User: The target is a yeast prefoldin subunit 1.

Target sequence: MSMNPEALQKLLIEMDNQLNVSRAELSMCNLQLDRVNTNLNLIHLTTKSLNKLCNTKDNEAVWQGIGKAFVKNDVNSYLKEMSQDEKEFSESKENLNKKKNYLETTLDKTLENMTQIVGNVKK

Starting minibinder: MDFETMRRLIDALIELAKDNPEARRVLKSLKEIVEAMERDEDEDGDEDTAITARILKIMIRIFLRLLS

Predicted complex (target, then binder):
């Protein structure tokens, strides 16, 4: 089905505008994923190091030079906070990946639409 | 990303641009980029998606110029 030239031009301009928005959103998603992954890596390394110290020395490695009850309780509280932070960053990562997949699907659809449009014009 | 579809679209635009040597040069350069992406076994789909979006936008702008 051929379209008149004005309708076709309007459709292509709309596709171009949609691509601009999608490209900006994709760039933001990638930046946010980088930030989330960096924070998750830091949480993972810190948690691993603190667990190793606490387990190896009966929680005494964290206590050096300080009252045992204060330092031990503070480390356990900190580990709990990091576990909650890990959950929140992991949920953000999942949501960002879903948005990224949606953007990729939208791009594939635009490519298919463009191919059809160009094929019709060649006739 | 479907590289075959991109190649077909670029080839169709090259045919439409037979009277526009500058558009044909740009489209042929885009085709080389697509072929390089396909040959490169880089498994970073994020980079391929970003480059594909840029290529598609350039193709739309070329098509708009060919229709004017």
């Amino acid at each position: 089905m051929s379209m008149n030239p004005e309708a076709l031009q309007k459709l292509l301009i709309e596709m171009d505008n949609q691509l601009n928005v999608s490209r900006a959103e994709l760039s933001m998603c990638n930046l946010q994923l980088d930030r989330v992954n960096t924070n998750l890596n830091l949480i993972h390394l810190t948690t691993k190091s603190l667990n190793k110290l606490c387990n190896t020395k009966d929680n005494e490695a964290v206590w050096q030079g300080i009252g045992k009850a204060f330092v031990k309780n503070d480390v356990n509280s900190y580990l709990k906070e990091m576990s909650q932070d890990e959950k929140e960053f992991s949920e953000s990562k999942e949501n960002l990946n879903k948005k990224k997949n949606y953007l990729e699907t939208t791009l594939d659809k635009t490519l298919e639409n463009m191919t059809q449009i160009v094929g019709n014009v060649k006739k | 990303m479907d590289f075959e579809t991109m190649r077909r679209l670029i080839d169709a635009l090259i045919e439409l641009a037979k009277d526009n040597p500058e558009a044909r040069r740009v489209l042929k350069s885009l085709k080389e980029i697509v072929e390089a992406m396909e040959r490169d076994e880089d498994e970073d789909g994020d980079e391929d998606t970003a480059i594909t979006a840029r290529i598609l936008k350039i193709m739309i702008r070329i098509f708009l110029r060919l229709l004017s």

Model: All structures and outcomes here are model predictions, untested by experiment.

User: What does the binder substitution K57S do?

Model: K57, on binder helix 3, forms a salt bridge with target D16 and a hydrogen bond with N20, but sits near the target's positive R23. With serine, the modelled interface improves, making this mutant the running best. S57 hydrogen-bonds to target D16, and binder R54 now rests against R23, while binder L16 loses target V121. A short, neutral side chain may fit this polar patch more easily than lysine.

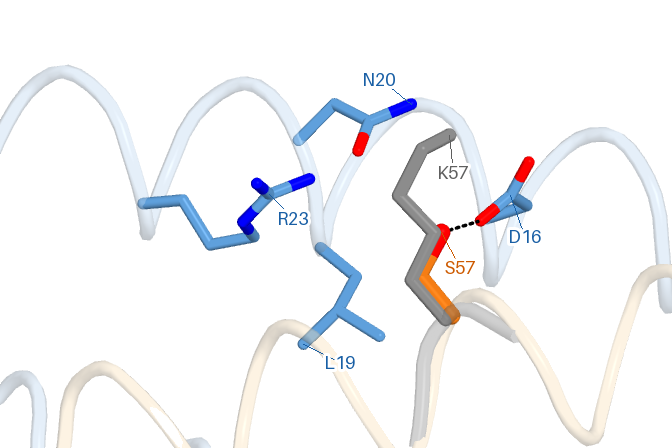
K57S beside target D16, L19, N20 and R23, with the old side chain gray, the new one orange and target residues blue. Throughout, dashed lines are the polar contacts of just the one model drawn; the text goes by what most predictions agree on, which may be fewer bonds.

User: What about M37A?

Model: M37, on binder helix 2, has no lasting contact with the target. The mutant ranks about the same and is not kept. Alanine makes no stable contact either, which probably explains the indifference.

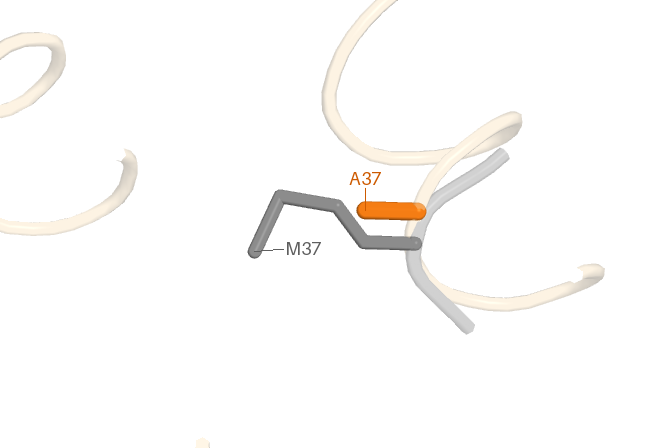
M37A, with no target residue near enough to draw.

User: How does A50L fare?

Model: A50, on binder helix 3, only grazes target L26. The mutant is predicted to bind better, so A50L joins K57S in the running best. Leucine lies against target L26 and S27, and binder S57 gains a hydrogen bond to N20, although binder T49, T52 and I60 lose contact with target L26, L107 and M15, respectively. The larger nonpolar side chain likely covers surface that alanine can hardly reach.

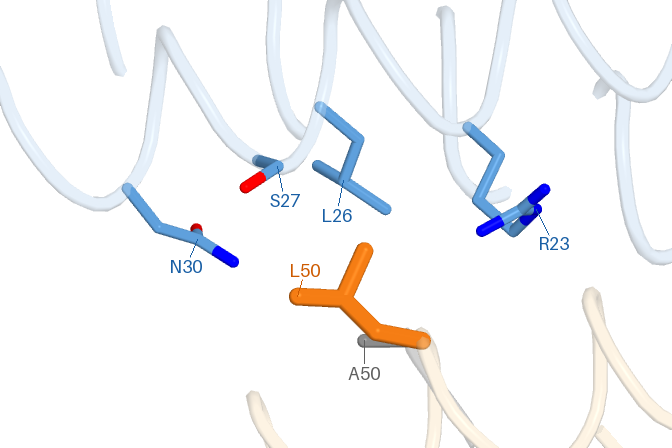
A50L with target R23, L26, S27 and N30.

User: And L56H?

Model: L56, on binder helix 3, nestles among target L19, T110, L111 and M114. The modelled interface deteriorates sharply, and leucine stays. The mutant cannot be placed reliably on the target, so its contacts are unknown. A polar, rigid ring presumably suits this largely hydrophobic patch poorly.

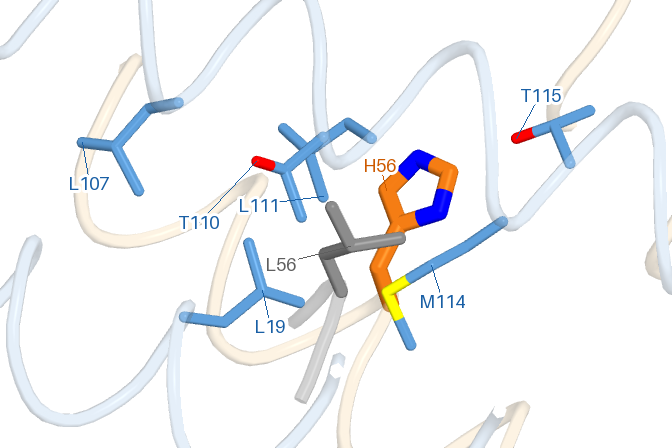
L56H among target L19, L107, T110, L111, M114 and T115.

User: What happens with I14L?

Model: I14, on binder helix 1, does not consistently touch the target. The prediction is essentially unchanged, and the running best stands. Leucine also stays out of the interface, so this swap of similar side chains seems to alter little that the target meets.

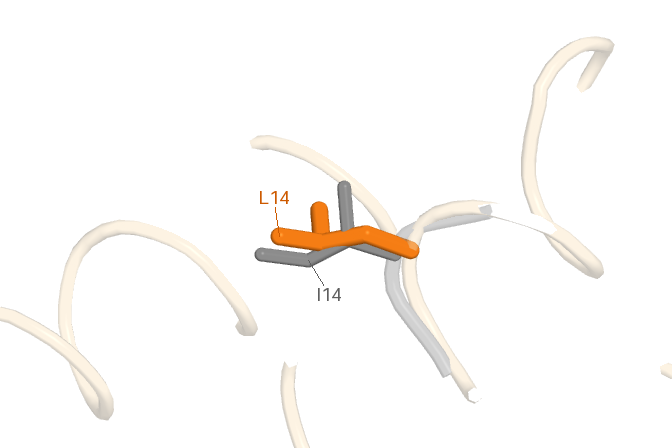
I14L, with no target residue within drawing range.

User: What does E15W do?

Model: E15, on binder helix 1, forms a salt bridge with target K122. The mutant comes out level in the prediction and is not carried forward. Tryptophan leans against K122 instead. Contact between the ring and lysine's long side chain may make up for the lost charge pair, or the position may simply contribute little.

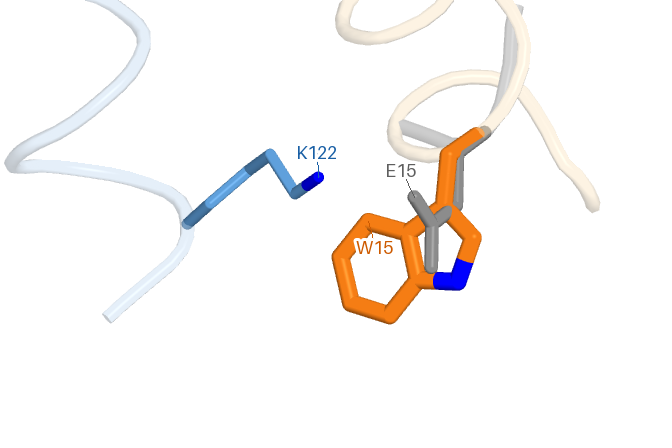
E15W next to target K122.

User: How about D46E?

Model: In the running best, D46 on helix 3 touches target N30 and forms a salt bridge with K100, close to the target's negative E104. Predicted binding is about the same, so aspartate stays. Glutamate keeps the N30 contact and the bridge, lies along K100 and no longer crowds E104. Either acid appears able to serve the lysine, and moving away from E104 brings no evident benefit.

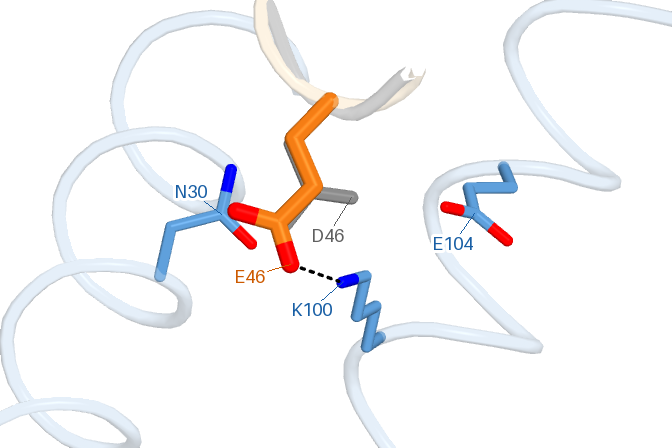
D46E with target N30, K100 and E104.

User: What comes of L16W?

Model: L16, on binder helix 1, rests against target K122. The mutant ranks alongside the running best without replacing it. Tryptophan reaches target V121, K122 and K123, with a backbone hydrogen bond to K123. However, binder E15 loses its bridge to K122, and binder F63 loses target I117. The gains and losses plausibly cancel.

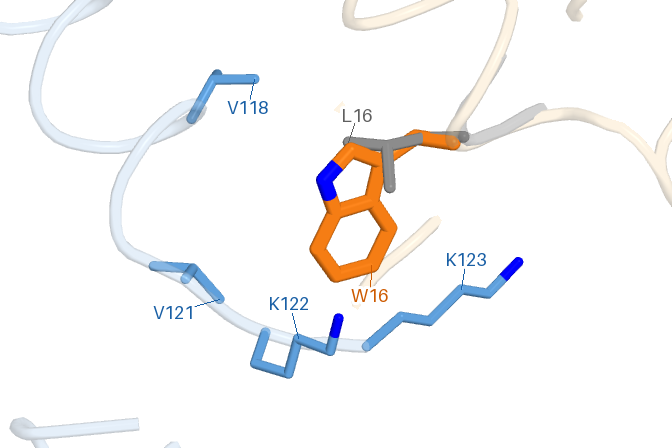
L16W with target V118, V121, K122 and K123.

User: And D46L?

Model: This replaces the binder aspartate that touches target N30 and pairs with K100 near E104. The modelled interaction gets weaker, and the substitution is dropped. Leucine contacts target L26, N30 and K100 but cannot form a salt bridge. The added nonpolar contact apparently does not compensate for depriving K100 of a polar partner.

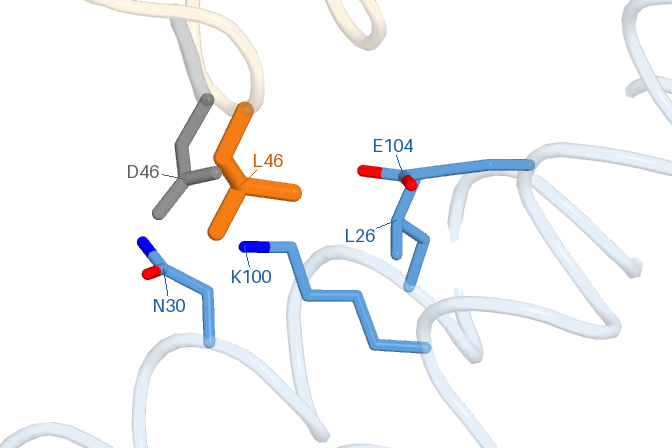
D46L with target L26, N30, K100 and E104.

User: What is the effect of A12F?

Model: A12, on binder helix 1, just brushes target V118 and K122. The mutant comes out behind in the prediction, so alanine remains. Phenylalanine presses against both, but binder L13 loses V118, and binder E15 and L16 lose their interactions with K122. The bulky ring probably holds its neighbors away from the target.

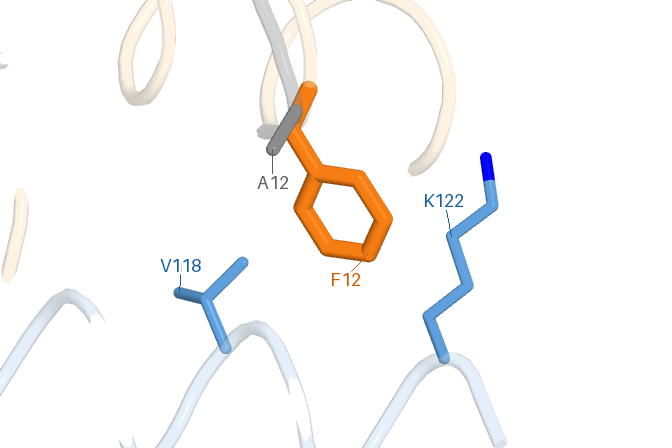
A12F beside target V118 and K122.

User: How does D46N compare?

Model: The starting point is again binder D46, touching target N30 and bridging to K100. The modelled interface holds steady, and the running best is unchanged. Asparagine retains the N30 contact and hydrogen-bonds to K100. Taken with the glutamate and leucine mutants, this suggests that a polar partner for the lysine matters more than a full negative charge.

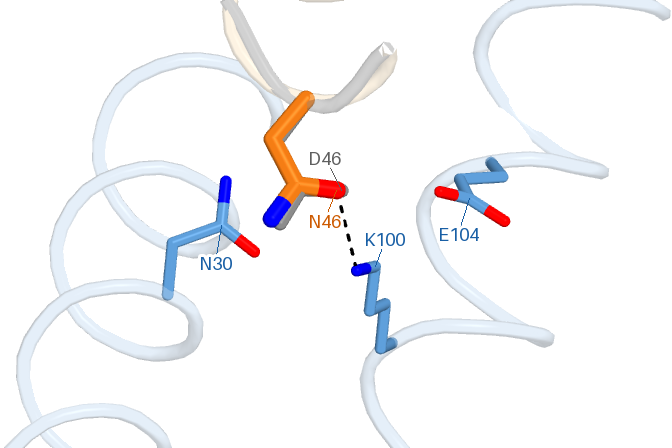
D46N with target N30, K100 and E104.

User: What about F63N?

Model: F63, on binder helix 3, sits among target L12, M114, I117, V118 and V121. The mutant is predicted to bind far worse and is discarded. No trustworthy arrangement of the complex emerges from which to read new contacts. Small, polar asparagine likely cannot replace the ring that fills this hydrophobic site.

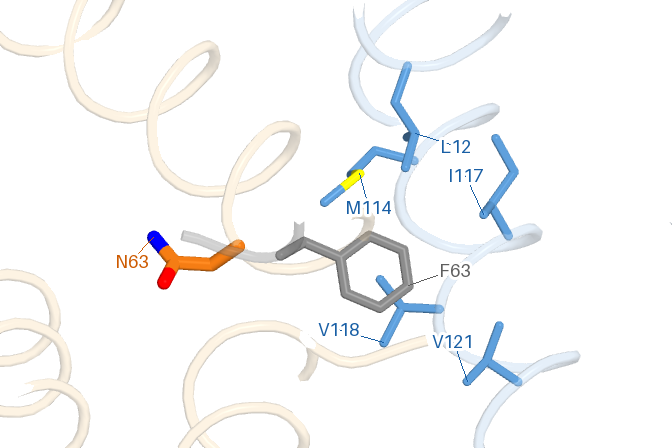
F63N laid onto the earlier design's pose, with target L12, M114, I117, V118 and V121.

User: What does S57K do now that the binder carries L50?

Model: S57, on binder helix 3, hydrogen-bonds to target D16 and N20. With lysine restored, the mutant ranks lower, so serine stays. K57 regains the D16 salt bridge and touches target L19 and N20. Binder I60 recovers target M15, while binder R54 stops resting on target R23. Serine is thus favored with either alanine or leucine at binder position 50. No close approach of lysine's charge to R23 appears this time, so fit may explain the preference better than repulsion alone.

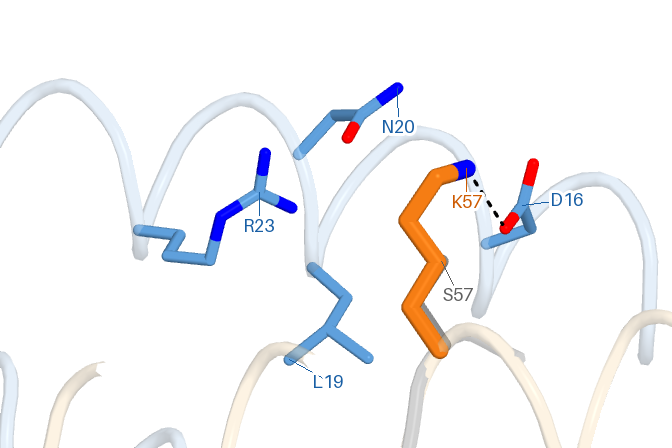
S57K with target D16, L19, N20 and R23.

User: How does L64I turn out?

Model: L64, on binder helix 3, contacts target Q9, L12 and I13. The modelled interaction is about as strong as before, and leucine is retained. Isoleucine keeps target L12 and I13 but loses Q9, suggesting that the hydrophobic contacts matter more here and that either shape can supply them.

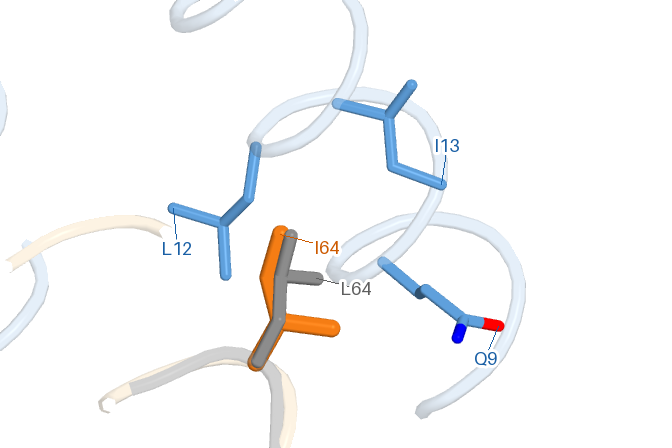
L64I with target Q9, L12 and I13.

User: And the binder substitution L13E?

Model: L13, on binder helix 1, lies against target V118. The mutant comes out far behind in the prediction and is set aside. Glutamate finds no stable target contact, and the binder adopts a different pose. Burying a charge against valine is costly, which may drive the rearrangement, though the substitution could also disturb packing between the binder's own helices.

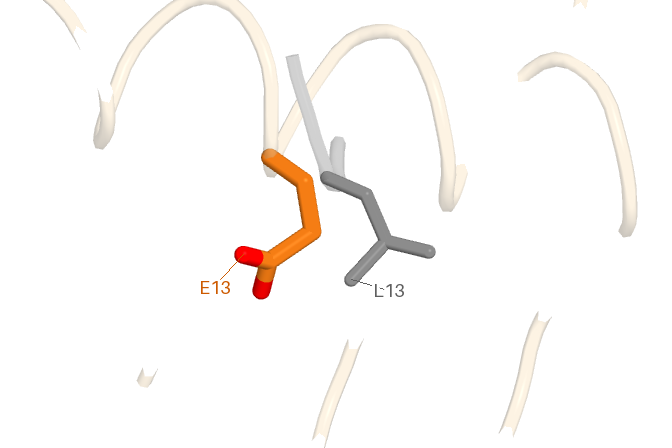
L13E with the old binder laid onto the new pose and no target residue close enough to draw.

User: What happens with R54Q?

Model: R54, on binder helix 3, rests against target R23 despite their shared positive charge. The modelled interface deteriorates, so arginine stays. Glutamine loses R23 and only skims target Q9, far along the target chain, which suggests that the binder shifts. Arginines can stack their flat end groups, so the original contact may be useful, but the contacts alone do not settle the cause.

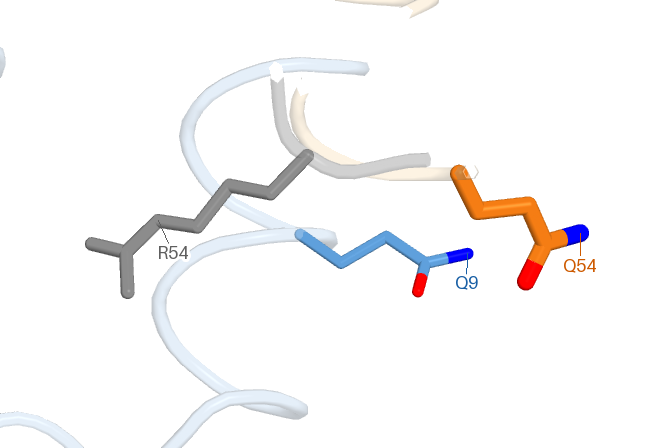
R54Q with the old binder laid onto the new pose, showing target Q9.

User: What does L67K do?

Model: L67, near the end of binder helix 3, touches target L8. The modelled interaction gets much weaker, and the running best stands. The mutant's placement is too uncertain to assign contacts. A charged side chain probably suits this hydrophobic end of the interface poorly, although the L8 contact alone hardly explains so large an effect.

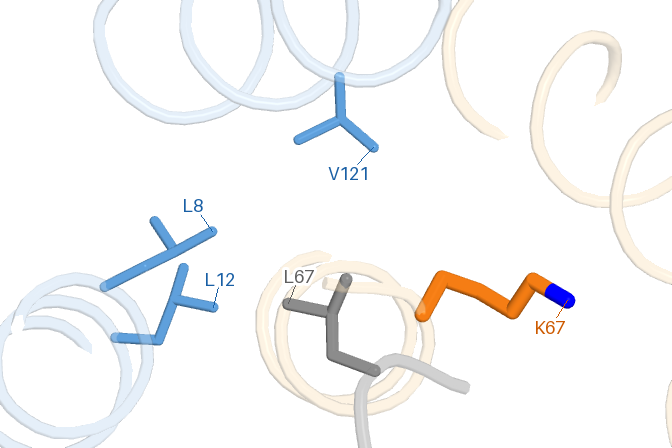
L67K laid onto the earlier design's pose, with target L8, L12 and V121.

User: Which design is best overall?

Model: The binder carrying K57S and A50L ranks far higher than the starting design, and its interface is predicted with confidence.

Its sequence is: MDFETMRRLIDALIELAKDNPEARRVLKSLKEIVEAMERDEDEDGDEDTLITARILSIMIRIFLRLLS

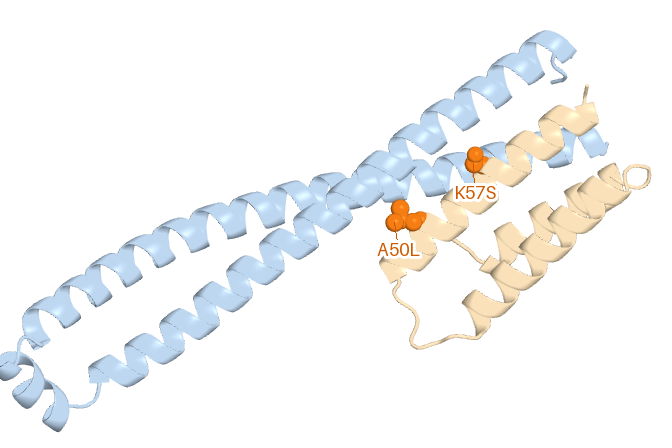
The whole final complex, with the target pale blue, the binder pale orange and the side chains from A50L and K57S as orange spheres.

User: What does this target want from a binder?

Model: The predictions favor a hydrophobic face built from binder helices 3 and 1. It relies on L56 against target L19, T110, L111 and M114; F63 against target L12, M114, I117, V118 and V121; L67 against target L8; and L13 against target V118. The polar or charged replacement tried at each is predicted to bind far worse. Binder position 50 prefers leucine to alanine beside target L26 and S27, while position 64 accepts leucine or isoleucine.

Around that face, the predictions favor serine over lysine at binder position 57, facing target D16 and N20, and arginine over glutamine at 54, beside target R23. Binder position 46 does best with a polar partner for target K100, whether aspartate, glutamate or asparagine.

The predictions argue against putting polar groups into the hydrophobic face, leucine at binder position 46 or a bulky ring at position 12. Tryptophan at binder position 15 or 16 merely trades contacts, and the substitutions away from the interface, at 14 and 37, offer no predicted gain.